# Tuning an antibody against an archaeal SRP19

The target is the signal recognition particle 19 kDa protein (SRP19) of a Candidatus Bathyarchaeota archaeon, part of the machinery that directs new proteins to membranes.

Target sequence: MRRRDEIVLWPAYFDLTKTRSQGRRVPKKLAKANPSVDDIAKALQSLNVPHRIVPDAAYPRIPYERKGMILVKKVMPKNKFIKEVAAKIESSRSISGARKT

The site runs from a helix (Q45 to L47) through a loop (N48 to H51) into a strand (R52, I53), with K73, V75 and K88 nearby. The binder is an antibody Fv.

Starting design: VH: QVQLVQSGAEVKKPGASVKVSCKASGYTSTNLQIHWVRQAPGQGLEWMGWINLDSGDTNFAQIFQGRVTLTRDTSISTAYMDLNRLKSDDTAVYYCAREHKKLGISYSVRLDVWGAGTTVTVSS VL: DIQMTQSPSSLSASVGDRVTITCQASQDIDIWLNWYQQQPGKAPKLLIYDASKLHTGVPSRFSGSGSGTDFTFTISSLQPEDIGTYYCQQVLKGPTFGGGTKLEIK

Backbone model:
């Protein structure tokens, strides 16, 4: 359940495999292939940002994908915050999900 | 169990610097975050900042910007707090505290393990 | 900077009394507030997190409530060992502590 003045973080915001019209909100150099809510949550923990995970939520632009979302109380402009989270996701882990032969 | 062991008491002159250590021992999880909190005699708790022992990322209270440096040595699981240009009102007990890390549906900071404190006295 | 105003600054109560301490945040912090106890001569000890959740091993006579800007900490039946100073701490942004409430036993 979303409180007033919460922002939503969708995995699509950070997804290298998505176009901006599909919902990516960061430059490709800050994006990761197939990011999860767990990737976002770990980045938020590293930033000491309180949050709640809503599993299986469907991103409205891609309603067939139920990858969840994260609720965060707004403490700075959303676009700046999204870029800070993206940078932390990049520094914390390798992009994975490439298939082997 | 995680324990935080702090360095011993310090007596300093105004204008000097002090370095307080905080060693984490026992079982440790990845992504350990150490907060620094001070308490002047007869006063309340004042948050100073934190350091992540894995990444080295730091964050500081605005009033300590430029005077406090937080570092770590990952090989011995130790965080350090350096405070320079000491003044008499920096006289306090300096605590380190561990941020509890547990994955789940929700997360927030909570300081569940505290060191015993390091008394720093600044006198002319 | 989020300021925490804690009331009262001190109080004196008898064993068995119900004790209530309040904190008010300068802006909406949702439920992101902790309560700590500091007994004389000791380091602080976590009692309550996320406004109302009891930390492991904390006696059930301690409780917390509230959201937004107004928070309450309660000891349902005061015990002699509850002497000390109680602090709230917001953890939404750059954690800050309340000024503390010194609790004495009559």
């Amino acid at each position: 359940m979303r409180r007033r003045d919460e922002i939503v973080l969708w995995p699509a915001y950070f997804d290298l495999t998505k176009t901006r019209s599909q919902g990516r909100r960061v430059p490709k150099k800050l994006a990761k292939a197939n990011p999860s809510v767990d990737d976002i949550a770990k980045a938020l923990q590293s930033l000491n940002v309180p949050h709640r995970i809503v599993p299986d939520a469907a991103y409205p632009r891609i309603p067939y994908e139920r990858k969840g979302m994260i609720l965060v109380k707004k403490v700075m402009p959303k676009n700046k915050f999204i870029k800070e989270v993206a940078a932390k996701i990049e520094s914390s882990r390798s992009i994975s999900g490439a298939r082997k032969t | 169990q995680v324990q935080l062991v702090q360095s011993g008491a310090e007596v300093k002159k105004p204008g000097a610097s002090v370095k307080v250590s905080c060693k984490a021992s026992g079982y440790t999880s990845t992504n350990l975050q150490i907060h620094w909190v001070r308490q002047a005699p007869g006063q309340g708790l004042e948050w100073m900042g934190w350091i992540n022992l894995d990444s080295g990322d730091t964050n500081f209270a605005q009033i300590f910007q430029g005077r406090v440096t937080l570092t770590r040595d990952t090989s011995i699981s130790t965080a350090y707090m350096d405070l320079n240009r000491l003044k008499s009102d920096d006289t306090a007990v300096y605590y380190c505290a561990r941020e509890h890390k547990k994955l789940g549906i929700s997360y927030s900071v909570r300081l569940d393990v505290w060191g015993a404190g390091t008394t720093v006295t600044v006198s002319s | 900077d989020i300021q925490m105003t804690q009331s009262p600054s001190s109080l004196s109560a008898s064993v068995g009394d119900r004790v209530t301490i309040t904190c008010q945040a300068s802006q909406d912090i949702d439920i992101w507030l902790n309560w700590y106890q500091q007994q004389p001569g000791k380091a602080p000890k976590l009692l309550i997190y996320d406004a109302s959740k009891l930390h492991t091993g904390v006696p059930s006579r301690f409780s917390g409530s509230g959201s937004g800007t107004d928070f309450t900490f309660t000891i349902s039946s005061l015990q002699p060992e509850d002497i000390g100073t109680y602090y709230c701490q917001q953890v939404l942004k750059g954690p800050t502590f309340g000024g503390g409430t010194k609790l004495e036993i009559k």

Binder residues are marked HC (heavy chain) or LC (light chain), and unmarked residues are the target's. Numbering is sequential along each chain. Each round mutates the parent sequence, the best design so far, and only an improvement replaces it. The structures and binding effects, however plausible, are computed and not measured.

1. Are HC Q33Y, E99M and L103P together a gain or a loss for binding? A predicted loss. The tyrosine hydrogen-bonds to the backbone of Q45 and S46, and the proline gives up only glancing contacts. But methionine drops the glutamate's hydrogen bond to N48, HC W50 and HC Y107 also lose contacts there, and HC S108 leaves P50. The looser hold on this loop may outweigh the new bonds.

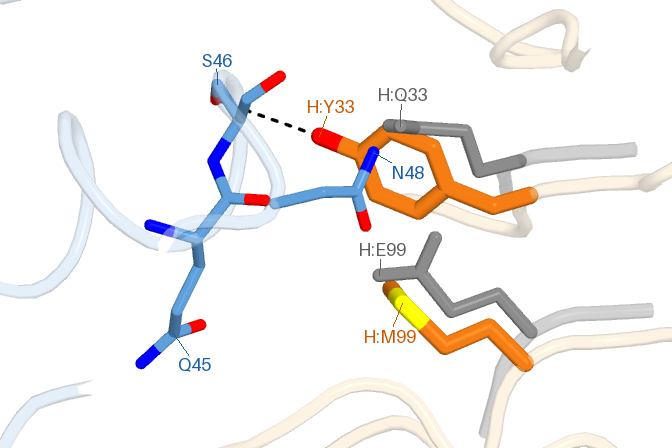
HC Q33Y and E99M with target Q45, S46 and N48; close-ups show old side chains in gray, new ones in orange and target residues in blue. Here and below, any dashes link polar atoms that lie close in one sampled model; the text goes by what most predictions agree on, which may be fewer bonds.

2. With HC G104R, HC I105L and LC D28A, does the antibody bind more tightly or more loosely? Far more loosely, by prediction, with no reliable placement on the target. The aspartate had formed a salt bridge with K73, which alanine cannot do. Arginine also adds bulk beside the backbone hydrogen bond from HC I105 to I53. Either could be responsible.

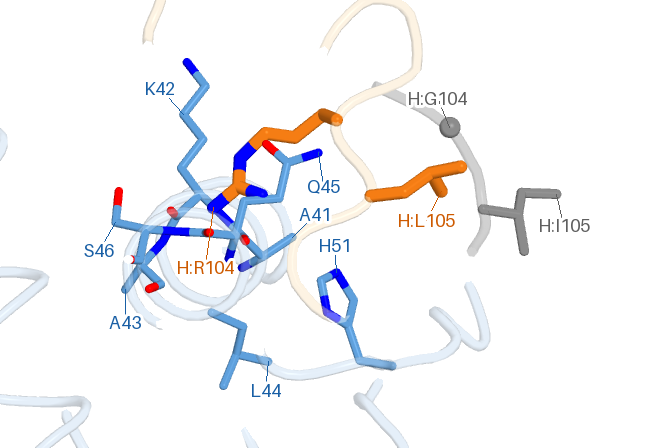
HC I105L and G104R laid onto the parent's pose, with target A41 to S46 and H51.

3. Does HC V109N hurt or help? It hurts badly in the prediction. Valine rests against N48, and with asparagine the complex no longer takes a convincing shape. This CDR-H3 position seems to need a nonpolar surface, even beside a polar partner.

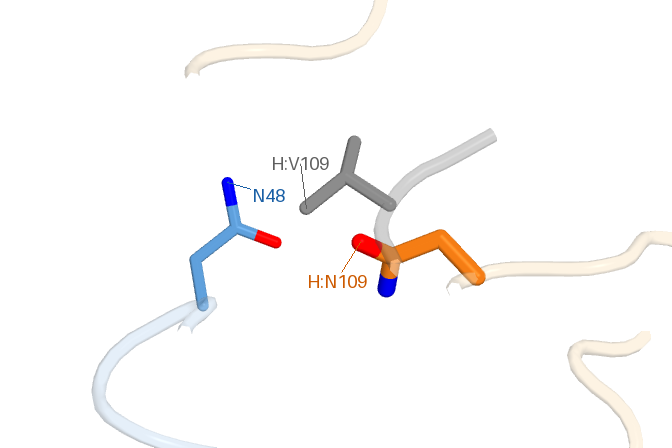
HC V109N with target N48.

4. How does LC V91M change binding? It erodes predicted binding. The valine only brushes N48 and P50, yet the variant's pose is uncertain. Such light contacts do not explain the result, though the longer methionine might crowd neighboring loops.

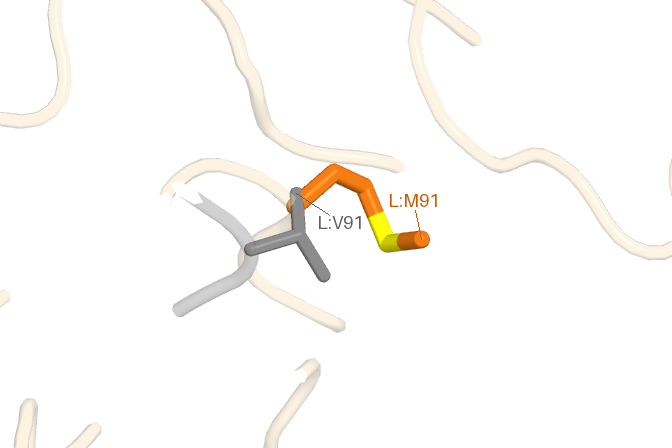
LC V91M, with no target residue close enough to draw.

5. Does HC I105N strengthen, weaken or preserve binding? It strengthens it, by this estimate, and joins the parent sequence. Asparagine keeps the backbone hydrogen bond to I53 and now also lies against I53 and P55. That closer fit along the strand apparently outweighs a lost contact between LC K93 and V75.

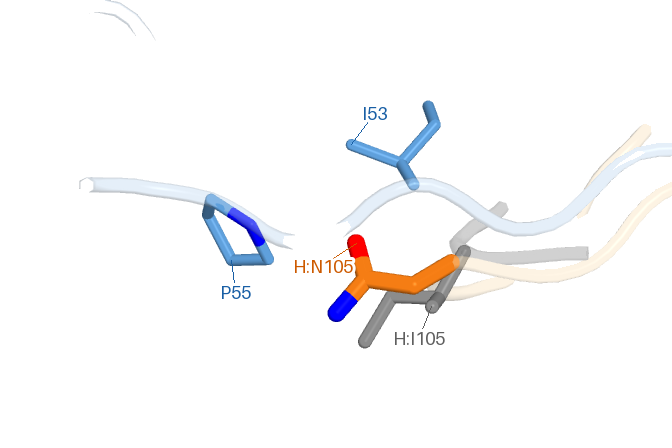
HC I105N with target I53 and P55.

6. Is combining HC S55L, E99Y and K102H with LC W32Y a gain or a loss? A large predicted loss, leaving no dependable pose. The serine and lysine had only skimmed the target. Likelier causes are replacing the glutamate that bonds to N48 and shrinking the aromatic ring over P50.

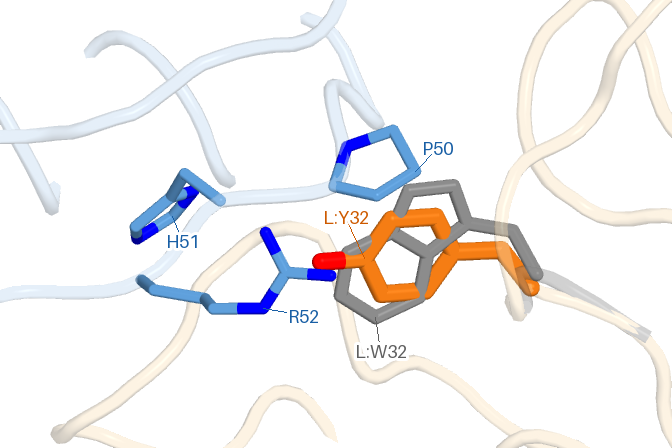
LC W32Y laid onto the parent's pose, with target P50, H51 and R52.

7. Do HC Q33I, D57E and Y107R make binding tighter or looser? Much looser, as modelled, and the docking becomes doubtful. The tyrosine had lain across Q45, N48, V49 and H51, a broad fit that flexible, charged arginine probably cannot copy. Lengthening the aspartate that pairs with K88, or making the marginal glutamine greasy, could also contribute.

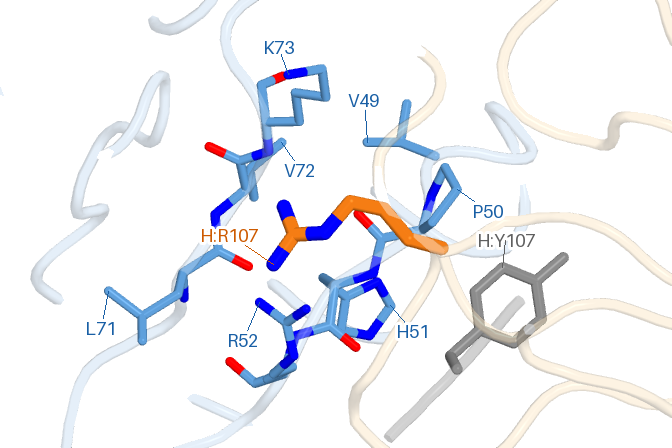
HC Y107R laid onto the parent's pose, with target V49 to R52 and L71 to K73.

8. Does HC K101I hurt or help? Neither, by prediction, so the parent stays. The lysine bonded to the backbone of Q45 in the starting design but has no lasting contact in this parent, and isoleucine makes none either.

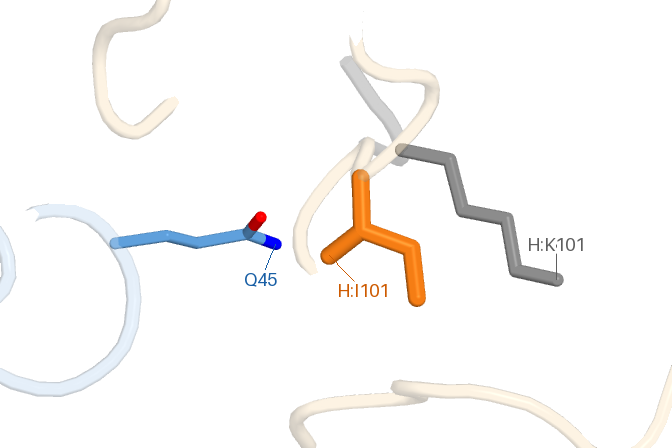
HC K101I with target Q45.

9. What do LC I29V, D30K and W32N do to binding? They sharply erode it in the model, which finds no settled arrangement. The isoleucine change is modest, but lysine puts a positive charge where aspartate sat against K73, close to R52. Asparagine also removes the large ring covering P50. Both look costly.

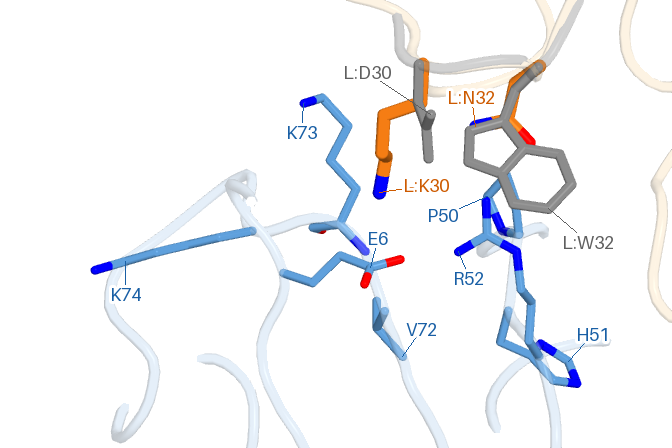
LC D30K and W32N laid onto the parent's pose, with target E6, P50 to R52 and V72 to K74.

10. Do HC D57N, K102M and S108K strengthen, weaken or preserve binding? They greatly weaken it, by this estimate, and no trustworthy pose emerges. Neutral asparagine cannot keep the salt bridge to K88, and a long lysine may not fit where serine nestled against P50. The methionine replaces only faint contacts, but the blame cannot be divided.

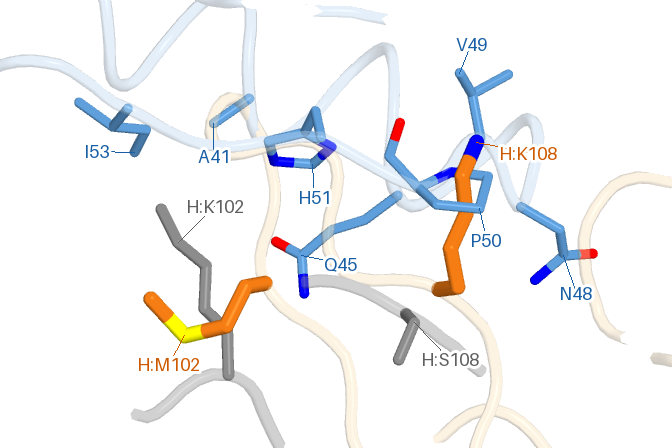
HC K102M and S108K laid onto the parent's pose, with target A41, Q45, N48 to H51 and I53.

11. Is LC I29E a gain or a loss? A heavy predicted loss, with the binding mode unresolved. Isoleucine merely grazes K73, so its target contacts explain little. This position often anchors CDR-L1 with an inward-facing side chain, and burying a charge could distort the loop.

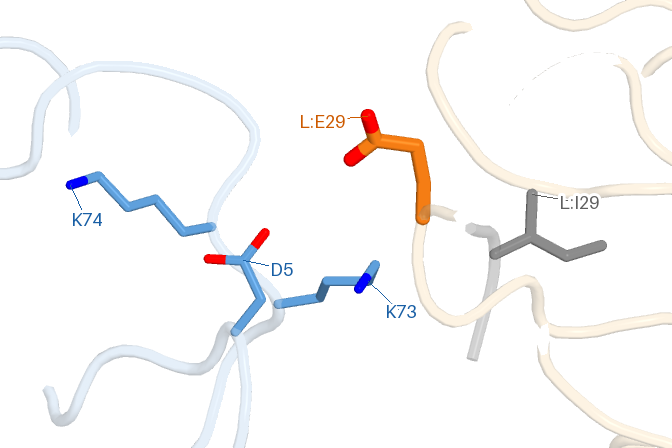
LC I29E laid onto the parent's pose, with target D5, K73 and K74.

12. With HC N31D, HC V109P and LC K93Q, is binding tighter or looser? Tighter, the model says, and all three are kept. Proline rests on both N48 and P50, where valine reached only N48. The aspartate makes no stable contact, the glutamine just reaches V75, and HC W50 loses its hydrogen bond to N48. The proline's wider nonpolar contact is an appealing explanation, but it is not tested alone.

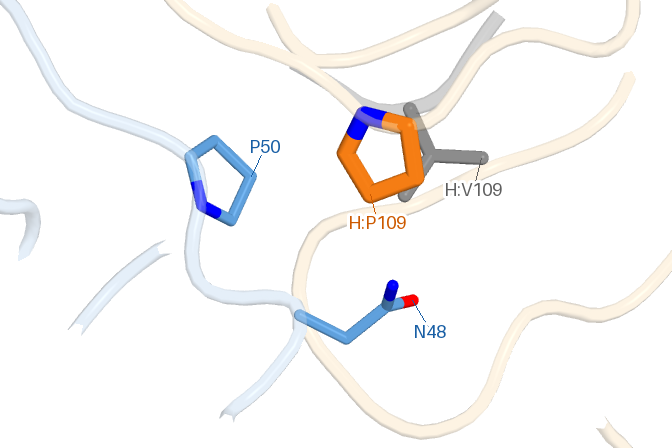
HC V109P with target N48 and P50.

13. Does HC E99N hurt or help? It helps predicted binding and is carried forward. Both side chains hydrogen-bond to N48, so that contact evidently needs no charge. HC Q33 and HC N52 now bond to the backbone of S46, and HC W50 settles against L47, while HC Y107 eases off N48. The shorter, neutral residue may let the heavy chain sit closer to the helix end.

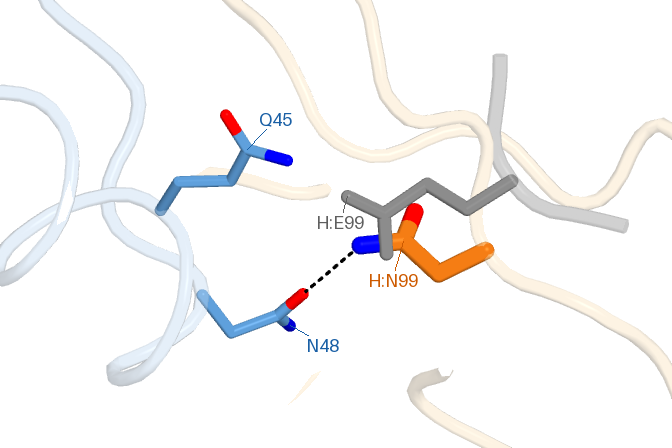
HC E99N with target Q45 and N48.

14. How does LC L92G change binding? It severely erodes computed binding, and the pose becomes unreliable. Leucine lies against K73 and V75. Glycine removes that hydrophobic contact and probably makes CDR-L3 floppier too.

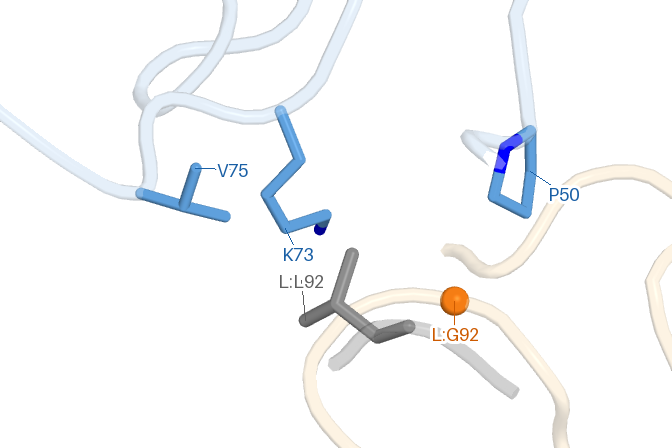
LC L92G with target P50, K73 and V75.

15. Does LC I31K strengthen, weaken or preserve binding? It preserves it, by this estimate, and is not adopted. Neither residue stays in touch with the target, which likely explains why the added charge is tolerated.

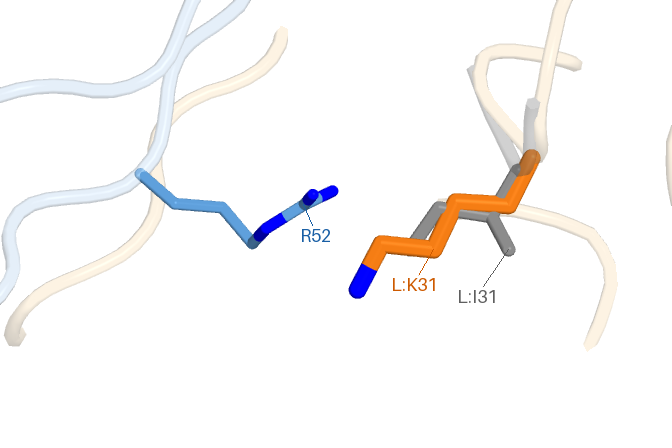
LC I31K with target R52.

16. Are HC H100F, K101I, L103P and S106P a gain or a loss? A predicted gain, and all four enter the parent sequence. Direct contacts hardly explain it, since the first three end up with little or no hold on Q45, and the last draws back from R52. Elsewhere, LC W32 gains H51, while HC N105 leaves P55 and trades its backbone-to-backbone bond with I53 for a side-chain bond to that backbone. The prolines may stiffen CDR-H3 in a useful shape, though no single mutation can take the credit.

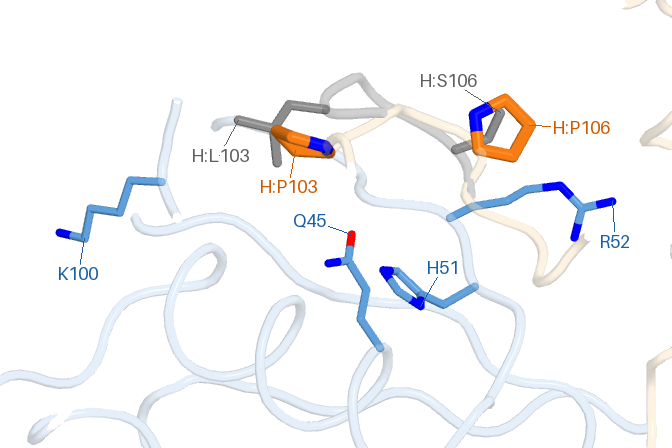
HC S106P and L103P with target Q45, H51, R52 and K100.

17. Do HC Q33N, Y107E and P109W tighten or loosen binding? They loosen it greatly in the prediction, with no credible docking. Asparagine may fall short of the glutamine's bond to S46, glutamate lacks the ring that covers Q45 and H51, and tryptophan is probably too bulky for the proline's place against N48 and P50.

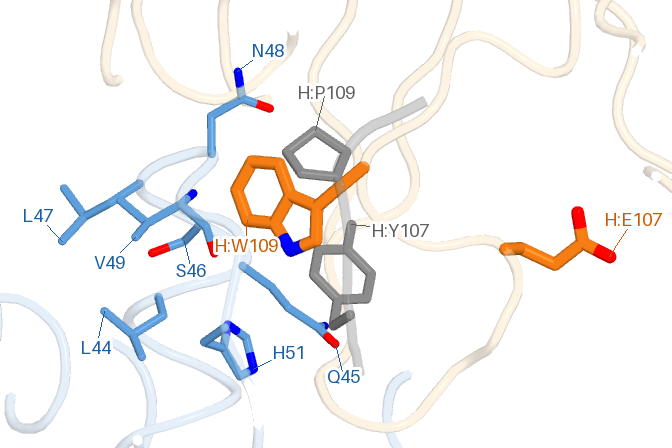
HC P109W and Y107E laid onto the parent's pose, with target L44 to V49 and H51.

18. Do HC W50Q, HC P109A and LC D30S hurt or help? They hurt predicted binding considerably. Glutamine gains a hydrogen bond to N48 but gives up the tryptophan's contact with L47. Alanine loses P50 and scarcely reaches N48, and serine forfeits salt bridges to R3 and R52. New CDR-H3 contacts with P50 and R52 apparently cannot compensate.

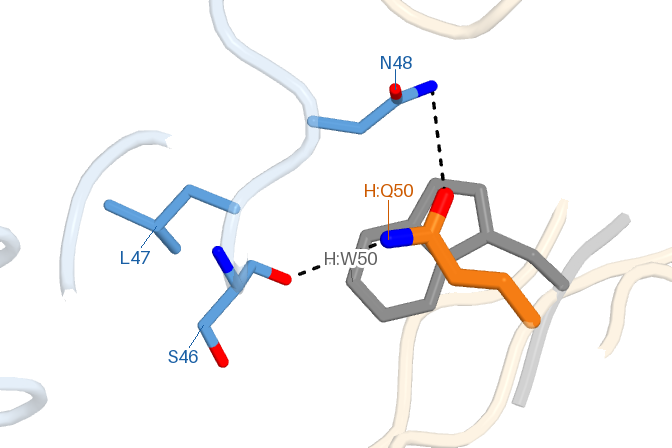
HC W50Q with target S46, L47 and N48.

The best design comes from round 16. It carries HC N31D, E99N, H100F, K101I, L103P, I105N, S106P and V109P, plus LC K93Q. It is predicted to bind far better than the start, with a confidently modelled interface.

Final design: VH: QVQLVQSGAEVKKPGASVKVSCKASGYTSTDLQIHWVRQAPGQGLEWMGWINLDSGDTNFAQIFQGRVTLTRDTSISTAYMDLNRLKSDDTAVYYCARNFIKPGNPYSPRLDVWGAGTTVTVSS VL: DIQMTQSPSSLSASVGDRVTITCQASQDIDIWLNWYQQQPGKAPKLLIYDASKLHTGVPSRFSGSGSGTDFTFTISSLQPEDIGTYYCQQVLQGPTFGGGTKLEIK

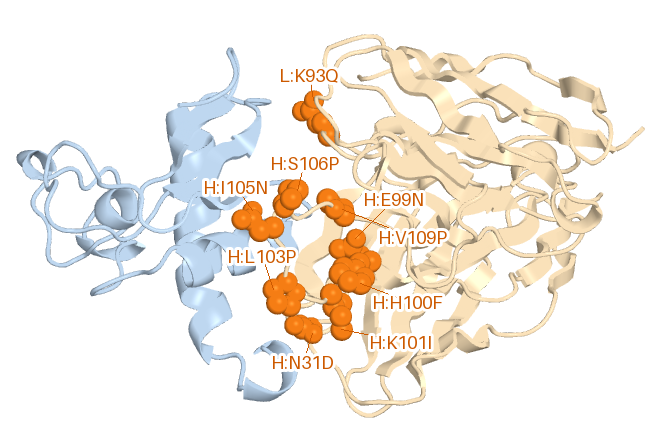
The whole final complex, with the target in pale blue, the binder in pale orange and side chains that differ from the start as orange spheres.

So what does this target want? The predictions favor covering the stretch from Q45 to R52 with aromatic side chains at HC W50, HC Y107 and LC W32, and a compact nonpolar residue at HC 109. They favor asparagine at HC 99 and HC 105, the latter against I53, with HC Q33 and HC N52 bonding to the backbone of S46. At the rim, LC L92 supplies hydrophobic contact with K73 and V75. Acidic residues meet the target's positive charges: HC D57 with K88, LC D28 with K73, and LC D30 with R3 and R52.

The clearest things to avoid are asparagine at HC 109, glycine at LC 92, glutamate at LC 29 and methionine at LC 91. Replacing the aromatics or the salt-bridging aspartates also looks risky, although that evidence comes only from combined mutations.